# Fitting a minibinder to a mixed surface on a YceI-like protein

A surface that mixes greasy and charged groups poses a double problem: a binder must cover the nonpolar side chains while leaving nearby polar groups with partners or access to water. This site, on a lipid/polyisoprenoid-binding YceI-like domain-containing protein from Lysinibacillus, placed phenylalanine, valines and alanines among serines and acidic residues.

Target sequence: MKKYAIDYSHSTIGFSVRHMMISQIHGTFESYHAELAVSDIVQIQDAKISFSLIVASVSTKNFDRDVHLVSPDFFDADVYPKIHFESTYIEKLENNKFAIHGDLTIKNITKAVVFTTVYIGSSMNPWAQEVHGFQSRSKIDRRDFNLVYNALLETGGVLISDEIDIVVDLEINLL

Starting 74-residue minibinder: MKNITIKVIVIKDGKEYKEEYHLKGRKPKVSGFYVLNHIRNKYGNAKDVTITIDDGEEVLTLKAPVEEAMEKLQ

Structure prediction before any mutation:
Amino acid sequence: MKKYAIDYSHSTIGFSVRHMMISQIHGTFESYHAELAVSDIVQIQDAKISFSLIVASVSTKNFDRDVHLVSPDFFDADVYPKIHFESTYIEKLENNKFAIHGDLTIKNITKAVVFTTVYIGSSMNPWAQEVHGFQSRSKIDRRDFNLVYNALLETGGVLISDEIDIVVDLEINLL
Amino acid sequence: MKNITIKVIVIKDGKEYKEEYHLKGRKPKVSGFYVLNHIRNKYGNAKDVTITIDDGEEVLTLKAPVEEAMEKLQ
Repeated sequence: MKKYAIDYSHSTIGFSVRHMMISQIHGTFESYHAELAVSDIVQIQDAKISFSLIVASVSTKNFDRDVHLVSPDFFDADVYPKIHFESTYIEKLENNKFAIHGDLTIKNITKAVVFTTVYIGSSMNPWAQEVHGFQSRSKIDRRDFNLVYNALLETGGVLISDEIDIVVDLEINLL
Repeated sequence: MKNITIKVIVIKDGKEYKEEYHLKGRKPKVSGFYVLNHIRNKYGNAKDVTITIDDGEEVLTLKAPVEEAMEKLQ
């Protein structure tokens, strides 16, 4: 199997959640490590994929919100400093499209999740390296990870939705 | 939980910027890390950062580029 490196300058681990049902809050985890190994970059069914995200690297571009996200009310980063993902199996859905199954660990809770992943393509960078682009998407229910902080609105809705959209954009190159 | 005072001095484009944060936490290095992540977002990849983390019992001071300082707090 060949090992691949992430181009951190052109990659993003992102999430979004509805705020008061009328808008979205977007966030990223800005510090992370990944192990990426696969025999064929265009046929990734045999890939071994792991991510380790530093919880304290979360950014929603609002310092007070980010402090709350790392607090015991939410991620509790003092106790659970990292979010982990480990792939379990990968199936081809159609040309350039895959389902990456794996175990997502947030706090002390591990759940099976599926990322729908598209191979975008490749290009050559100025250093004559081939760079490969992927986008992966998933939806999770934050209640599954005991991330249950919320407030009720006057209209009977909630301040923050339970469903979290995850979007990961990667540029990777052969090590 | 401890009261943690974090003072940051950033030199960017020949100008000095000072920031001070009053936070609660159990692990001062974790508090330092997310403050530096905020500083990196605000000032970019600053090459000259001094961070002082005071938890009321101990004081830790680092002087380094922002990303190096963050790595030392992991």

All structures and binding outcomes here were computed rather than measured. Each variant was made from the best design so far, called the parent. Residues belong to the binder unless assigned to the target.

Initially, the binder's first helix laid Phe33 against target Ile54, Ala56 and Ser57, and Tyr34 against target Ala56, Phe63, Val67 and Val70. Tyr21 and Leu23, on the second strand, also covered target Phe63, while the intervening loop reached target Asp78.

## The loop beside target Asp78

The predicted outcome of p.Lys27Val for target engagement was an improvement. Lys27, in the loop, had rested against target Asp78 and hydrogen-bonded to its backbone. Valine kept only the packing, so the contacts did not explain the gain. This variant became the parent.

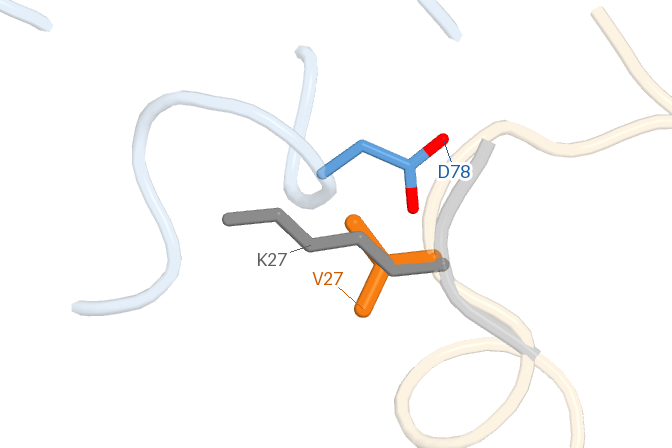
Substitution p.Lys27Val beside target Asp78, with the old side chain gray, the new one orange and target residues blue. These views use one predicted model apiece and draw its polar contacts as dashes; the description keeps to bonds found in a majority of the models.

## The helices and their polar contacts

The combination p.Leu23Ile/p.Phe33Leu/p.Asn41Gln was expected to weaken binding greatly. Leu23 had touched target Val67, Phe33 had covered the patch around target Ala56, and Asn41, on the first helix, had hydrogen-bonded to target Glu30 and Ser59. The variant could not be placed reliably on the target, leaving each substitution's share unknown.

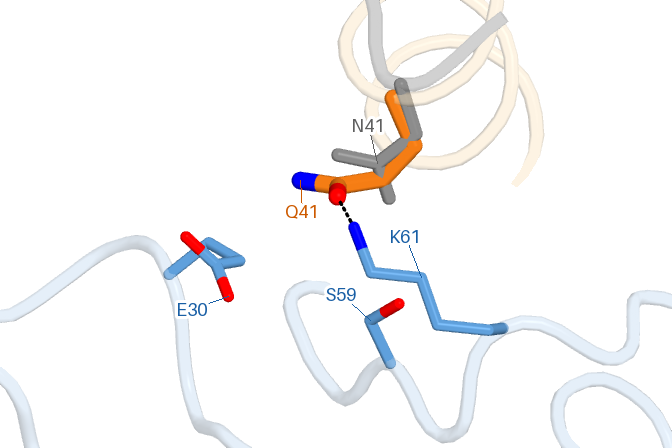
Substitution p.Asn41Gln near target Glu30, Ser59 and Lys61.

With p.Asn41Gln alone, the binder was a far weaker predicted hit than the parent. No dependable complex emerged. Glutamine carries the same amide one methylene farther out, which may have spoiled the bonds to target Glu30 and Ser59 in this parent.

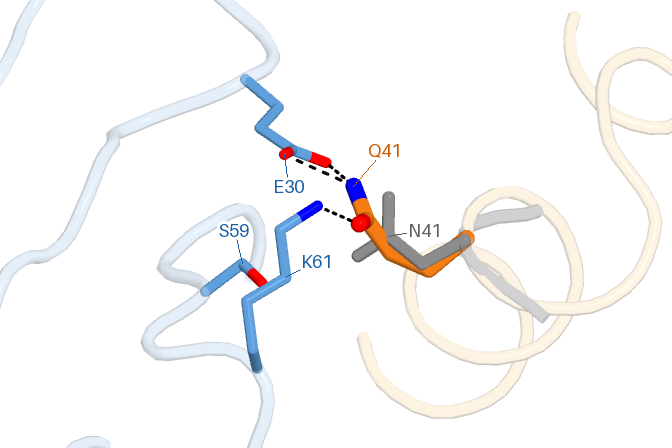
The single substitution p.Asn41Gln with target Glu30, Ser59 and Lys61.

The computed outcome of p.Ser31Arg was a large loss of engagement. The binder's Ser31, early in the first helix, had made no consistent target contact. With the long, charged arginine there, the binding arrangement became uncertain, for no reason evident from the contacts.

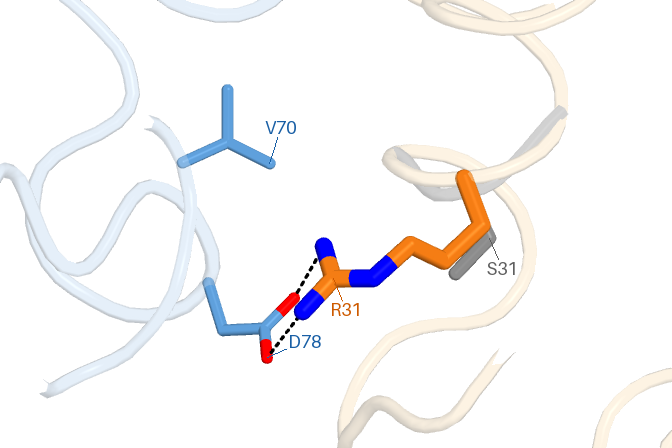
Substitution p.Ser31Arg near target Val70 and Asp78.

The prediction for p.Val66Ile was that binding stayed about the same. Neither side chain at this second-helix position touched the target steadily, so the extra carbon presumably had little to act on. The parent was retained.

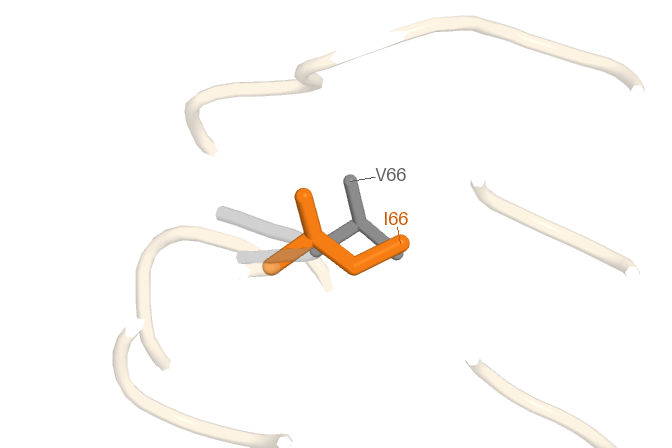
Substitution p.Val66Ile, with no target residue close enough to draw.

The binder bearing p.Val27Asn/p.Arg40Lys/p.Asn41Arg was modelled as a much weaker hit. These substitutions put a polar amide where valine had met target Asp78, shortened a first-helix side chain that grazed target Glu30 and Ser31, and replaced the compact partner of target Glu30 and Ser59. Without a credible complex, their effects could not be separated.

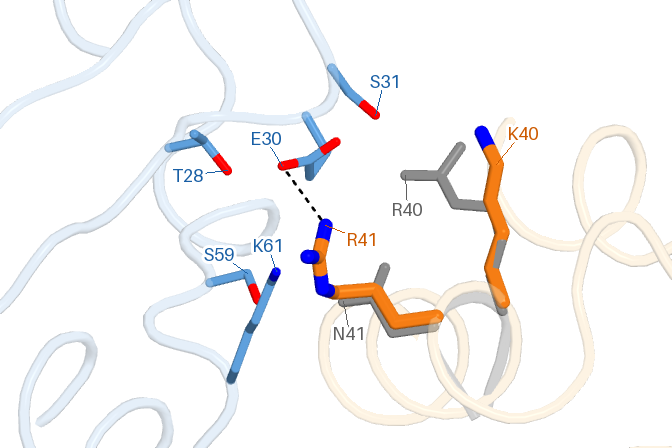
Substitutions p.Arg40Lys/p.Asn41Arg near target Glu30, Ser31 and Ser59.

For p.Phe33Tyr/p.His38Tyr/p.Asn41Arg, the predicted outcome was a large loss. The helix gained a hydroxyl on the ring facing target Ile54 and Ala56, a larger ring where His38 had met target Phe63, and a long cation in place of Asn41. Crowding was plausible, but the placement was too uncertain to tell.

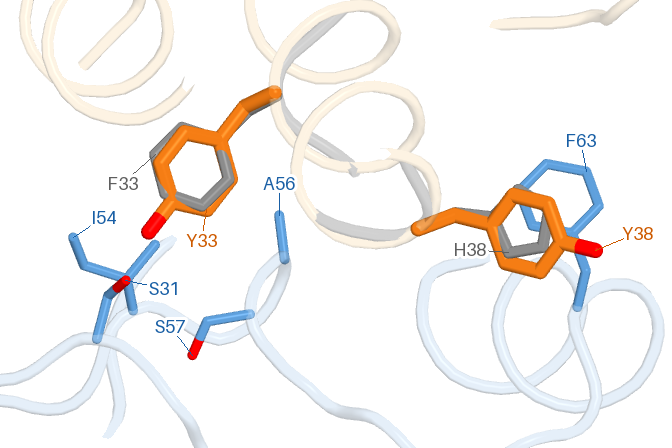
Substitutions p.Phe33Tyr/p.His38Tyr, overlaid on the parent's pose, with target Ile54, Ala56 and Phe63.

The substitution p.Arg40Ala was expected to weaken binding sharply. Arg40 had only brushed target Glu30 and Ser31, yet trimming it to a methyl group left no convincing complex. Those slight contacts hardly explained the loss, although a positive charge near the target's glutamate may have mattered.

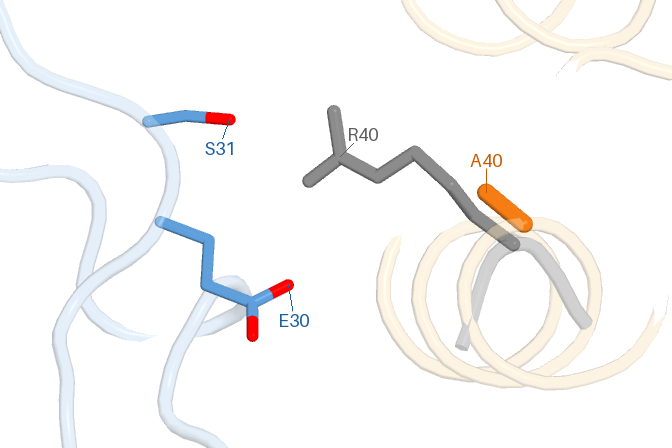
Substitution p.Arg40Ala beside target Glu30 and Ser31.

## The nonpolar centre and its borders

With p.Tyr34Leu/p.Asn41Gln/p.Lys72Glu, the binder was a far stronger predicted hit than the parent. Leu34 preserved tyrosine's contacts with target Ala56, Phe63, Val67 and Val70 and added target Asp66. Gln41 kept a hydrogen bond to target Ser59, but positions 41 and 37 both lost theirs to target Glu30. Position 72, on the second helix, made no steady contact before or after.

Leucine, smaller and lacking a hydroxyl, may have suited this largely nonpolar patch better, but no variant isolated it. Since p.Asn41Gln had been damaging alone, its effect was apparently altered or outweighed by its companions. All three substitutions were carried forward.

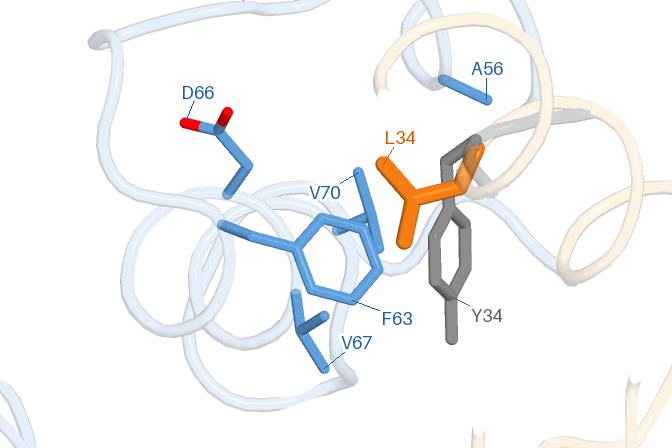
Substitution p.Tyr34Leu among target Ala56, Phe63, Asp66, Val67 and Val70.

On this new parent, the computed outcome of p.Ser31Arg was an improvement. Where serine had lacked a steady partner, arginine formed a salt bridge with target Asp78. The Val27 backbone also gained a hydrogen bond to that aspartate, while Val30 lost contact with target Ala77. The same substitution had been harmful earlier, suggesting that the intervening changes let arginine pair productively with the carboxylate. It joined the parent.

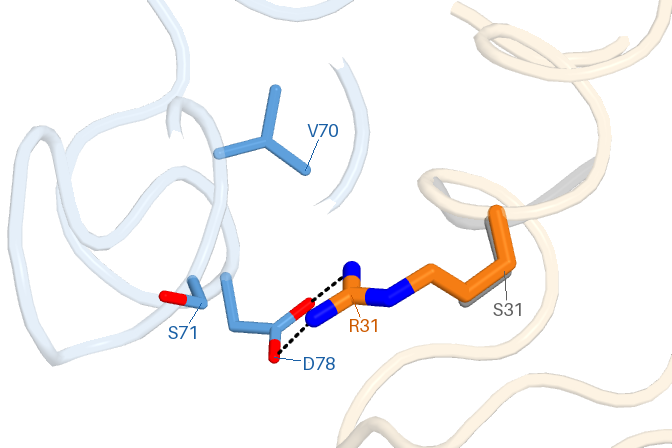
Substitution p.Ser31Arg with target Val70, Ser71 and Asp78.

The expectation for p.Gln41His was essentially unchanged binding. Gln41 by then only skimmed target Glu30, Ser59 and Lys61, whereas histidine hydrogen-bonded to the first two. Asn37 regained its bond to target Glu30 but lost packing against target Glu30 and Ser57, and Leu34 left target Ala56. The gains and losses may have cancelled, and Gln41 was retained.

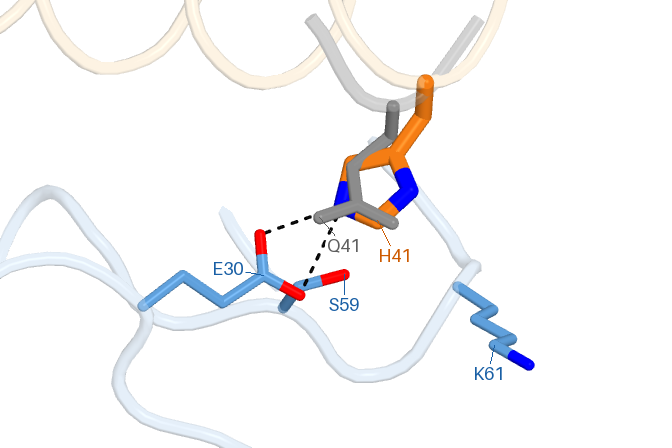
Substitution p.Gln41His beside target Glu30, Ser59 and Lys61.

## The acidic edge and the helix face

The binder carrying p.Arg26Asn/p.Phe33Ser/p.His38Met was a much weaker computed hit. In the loop, Asn26 kept the backbone hydrogen bond to target Asp78 but lost arginine's packing there and its salt bridge with target Asp76. Ser33 scarcely reached target Ala56, where phenylalanine had spanned target Ser31, Ile54, Ala56 and Ser57. Met38 still met target Phe63, so lost charge and coverage seemed the likelier causes.

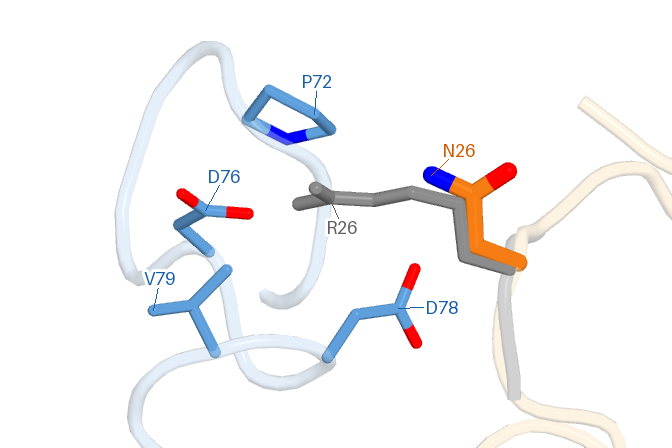
Substitution p.Arg26Asn near target Pro72, Asp76, Asp78 and Val79.

The modelled outcome of p.Leu23Trp/p.Arg26Phe/p.Asn37Tyr was a large loss. Leu23 had fitted against target Phe63 and Val67, Arg26 had paired with target Asp76, and the helix residue Asn37 had hydrogen-bonded to the backbone of target Ser57 and Val58. Bulky aromatics might have disrupted any of these, but no trustworthy complex showed which.

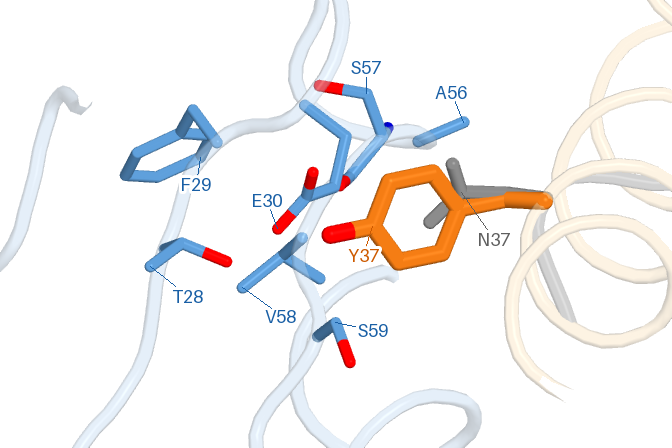
Substitution p.Asn37Tyr, overlaid on the parent's pose, near target Glu30, Ser57 and Val58.

The combination p.Arg26Leu/p.Val27Leu/p.Met70Phe was predicted to weaken binding greatly. Both leucines kept the packing and backbone bonds to target Asp78, but uncharged Leu26 could not pair with target Asp76. On the second helix, Phe70 lost methionine's faint contact with target Ser31. The missing salt bridge was a reasonable suspect, though its removal was never tested alone.

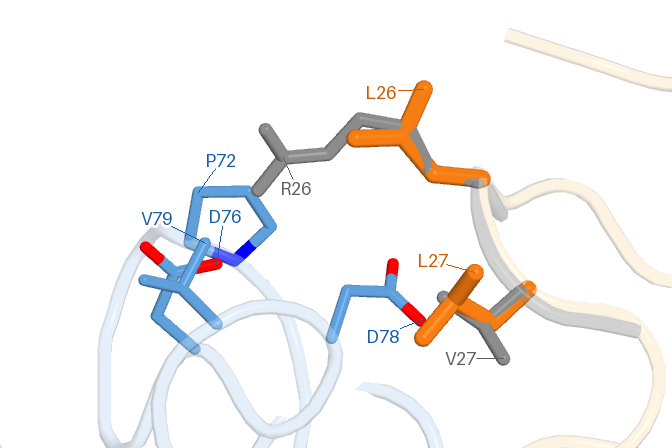
Substitutions p.Arg26Leu/p.Val27Leu beside target Pro72, Asp76, Asp78 and Val79.

## The patch around target Ile54 and Ala56

With p.Phe33Met/p.His38Met/p.Gln41Lys, the binder was a far weaker predicted hit. Of the phenyl ring's partners, Met33 retained only target Ala56. Met38 stayed on target Phe63, but Leu34 lost that contact, and Arg40 lost its hydrogen bond to target Ser31. A new salt bridge from Lys41 to target Glu30, with added packing by Val30 and Val35, evidently did not compensate.

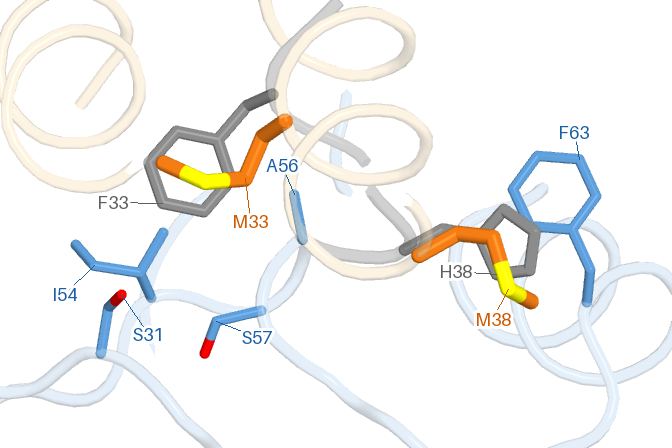
Substitutions p.Phe33Met/p.His38Met with target Ser31, Ile54, Ala56, Ser57 and Phe63.

For p.Phe33Trp, the computed outcome was a large loss of engagement. Tryptophan kept target Ala56 and Ser57 but exchanged target Ser31 and Ile54 for Glu30, while neighbouring Leu34 lost target Ala56 and Phe63. This single substitution indicated that aromatic character was insufficient: the larger indole probably changed how the helix sat.

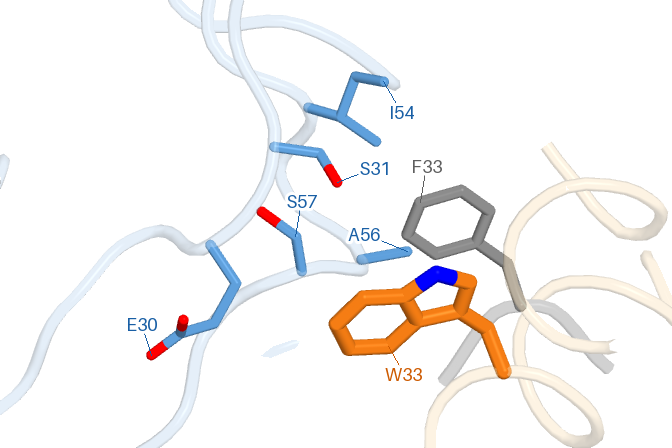
Substitution p.Phe33Trp among target Glu30, Ser31, Ile54, Ala56 and Ser57.

The set p.Gly25Asn/p.Phe33Val/p.Asn37Val was expected to weaken binding severely. Position 25, on the second strand, remained in marginal contact with target Asp78. Val33 reached only target Ala56, and Val37, lacking an amide, lost the bonds to the backbone of target Ser57 and Val58. Arg40 gained a salt bridge with target Glu30 but lost its bond to target Ser31, and Val27 lost its backbone bond to target Asp78. Reduced coverage and missing hydrogen bonds may both have contributed.

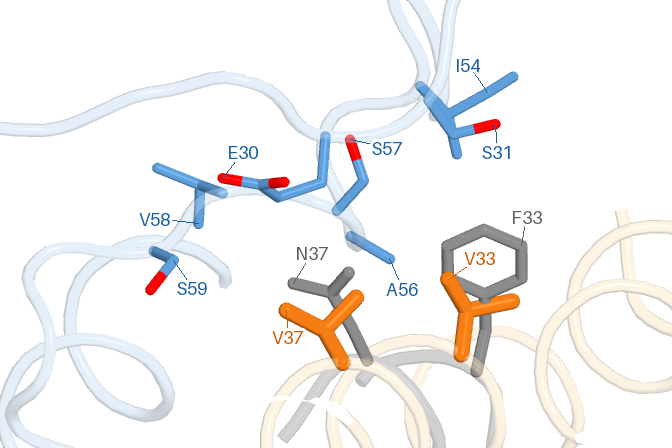
Substitutions p.Phe33Val/p.Asn37Val near target Glu30, Ile54, Ala56, Ser57 and Val58.

## The interface as a whole

The best design carried p.Lys27Val/p.Ser31Arg/p.Tyr34Leu/p.Asn41Gln/p.Lys72Glu. It was predicted to bind far better than the starting design, with a confidently modelled interface.

Final sequence: MKNITIKVIVIKDGKEYKEEYHLKGRVPKVRGFLVLNHIRQKYGNAKDVTITIDDGEEVLTLKAPVEEAMEELQ

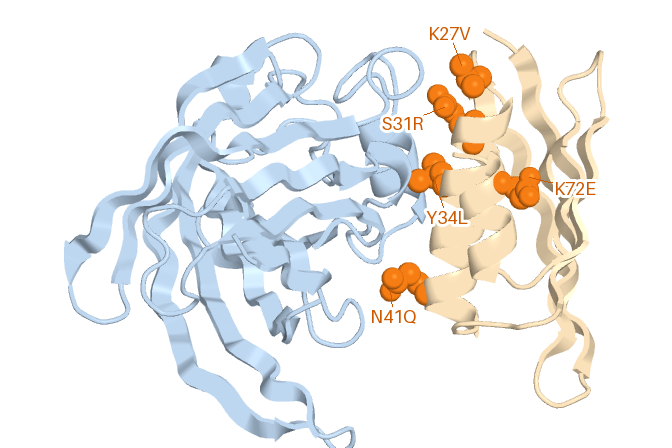
The final complex, with the target pale blue, the binder pale orange and the substituted side chains as orange spheres.

The predictions favoured a closely fitted nonpolar centre, with Phe33 over target Ile54 and Ala56, Leu34 against target Phe63, Val67 and Val70, and Tyr21, Leu23 and His38 around target Phe63. At the acidic edge, they favoured Val27 and arginines at 26 and 31, paired with target Asp76 and Asp78, although Arg31 helped only after positions 34, 41 and 72 had changed. At the polar edge, they favoured the Asn37 amide against the target backbone and the long Arg40 side chain near target Ser31. Position 41 accepted glutamine or histidine in the final background.

The predictions argued against enlarging Phe33 or truncating Arg40 and, from combined substitutions only, against shrinking Phe33, neutralising Arg26 or removing the Asn37 amide. Extra hydrogen bonds or salt bridges brought no predicted benefit in variants that gave up packing by residues 33 or 34.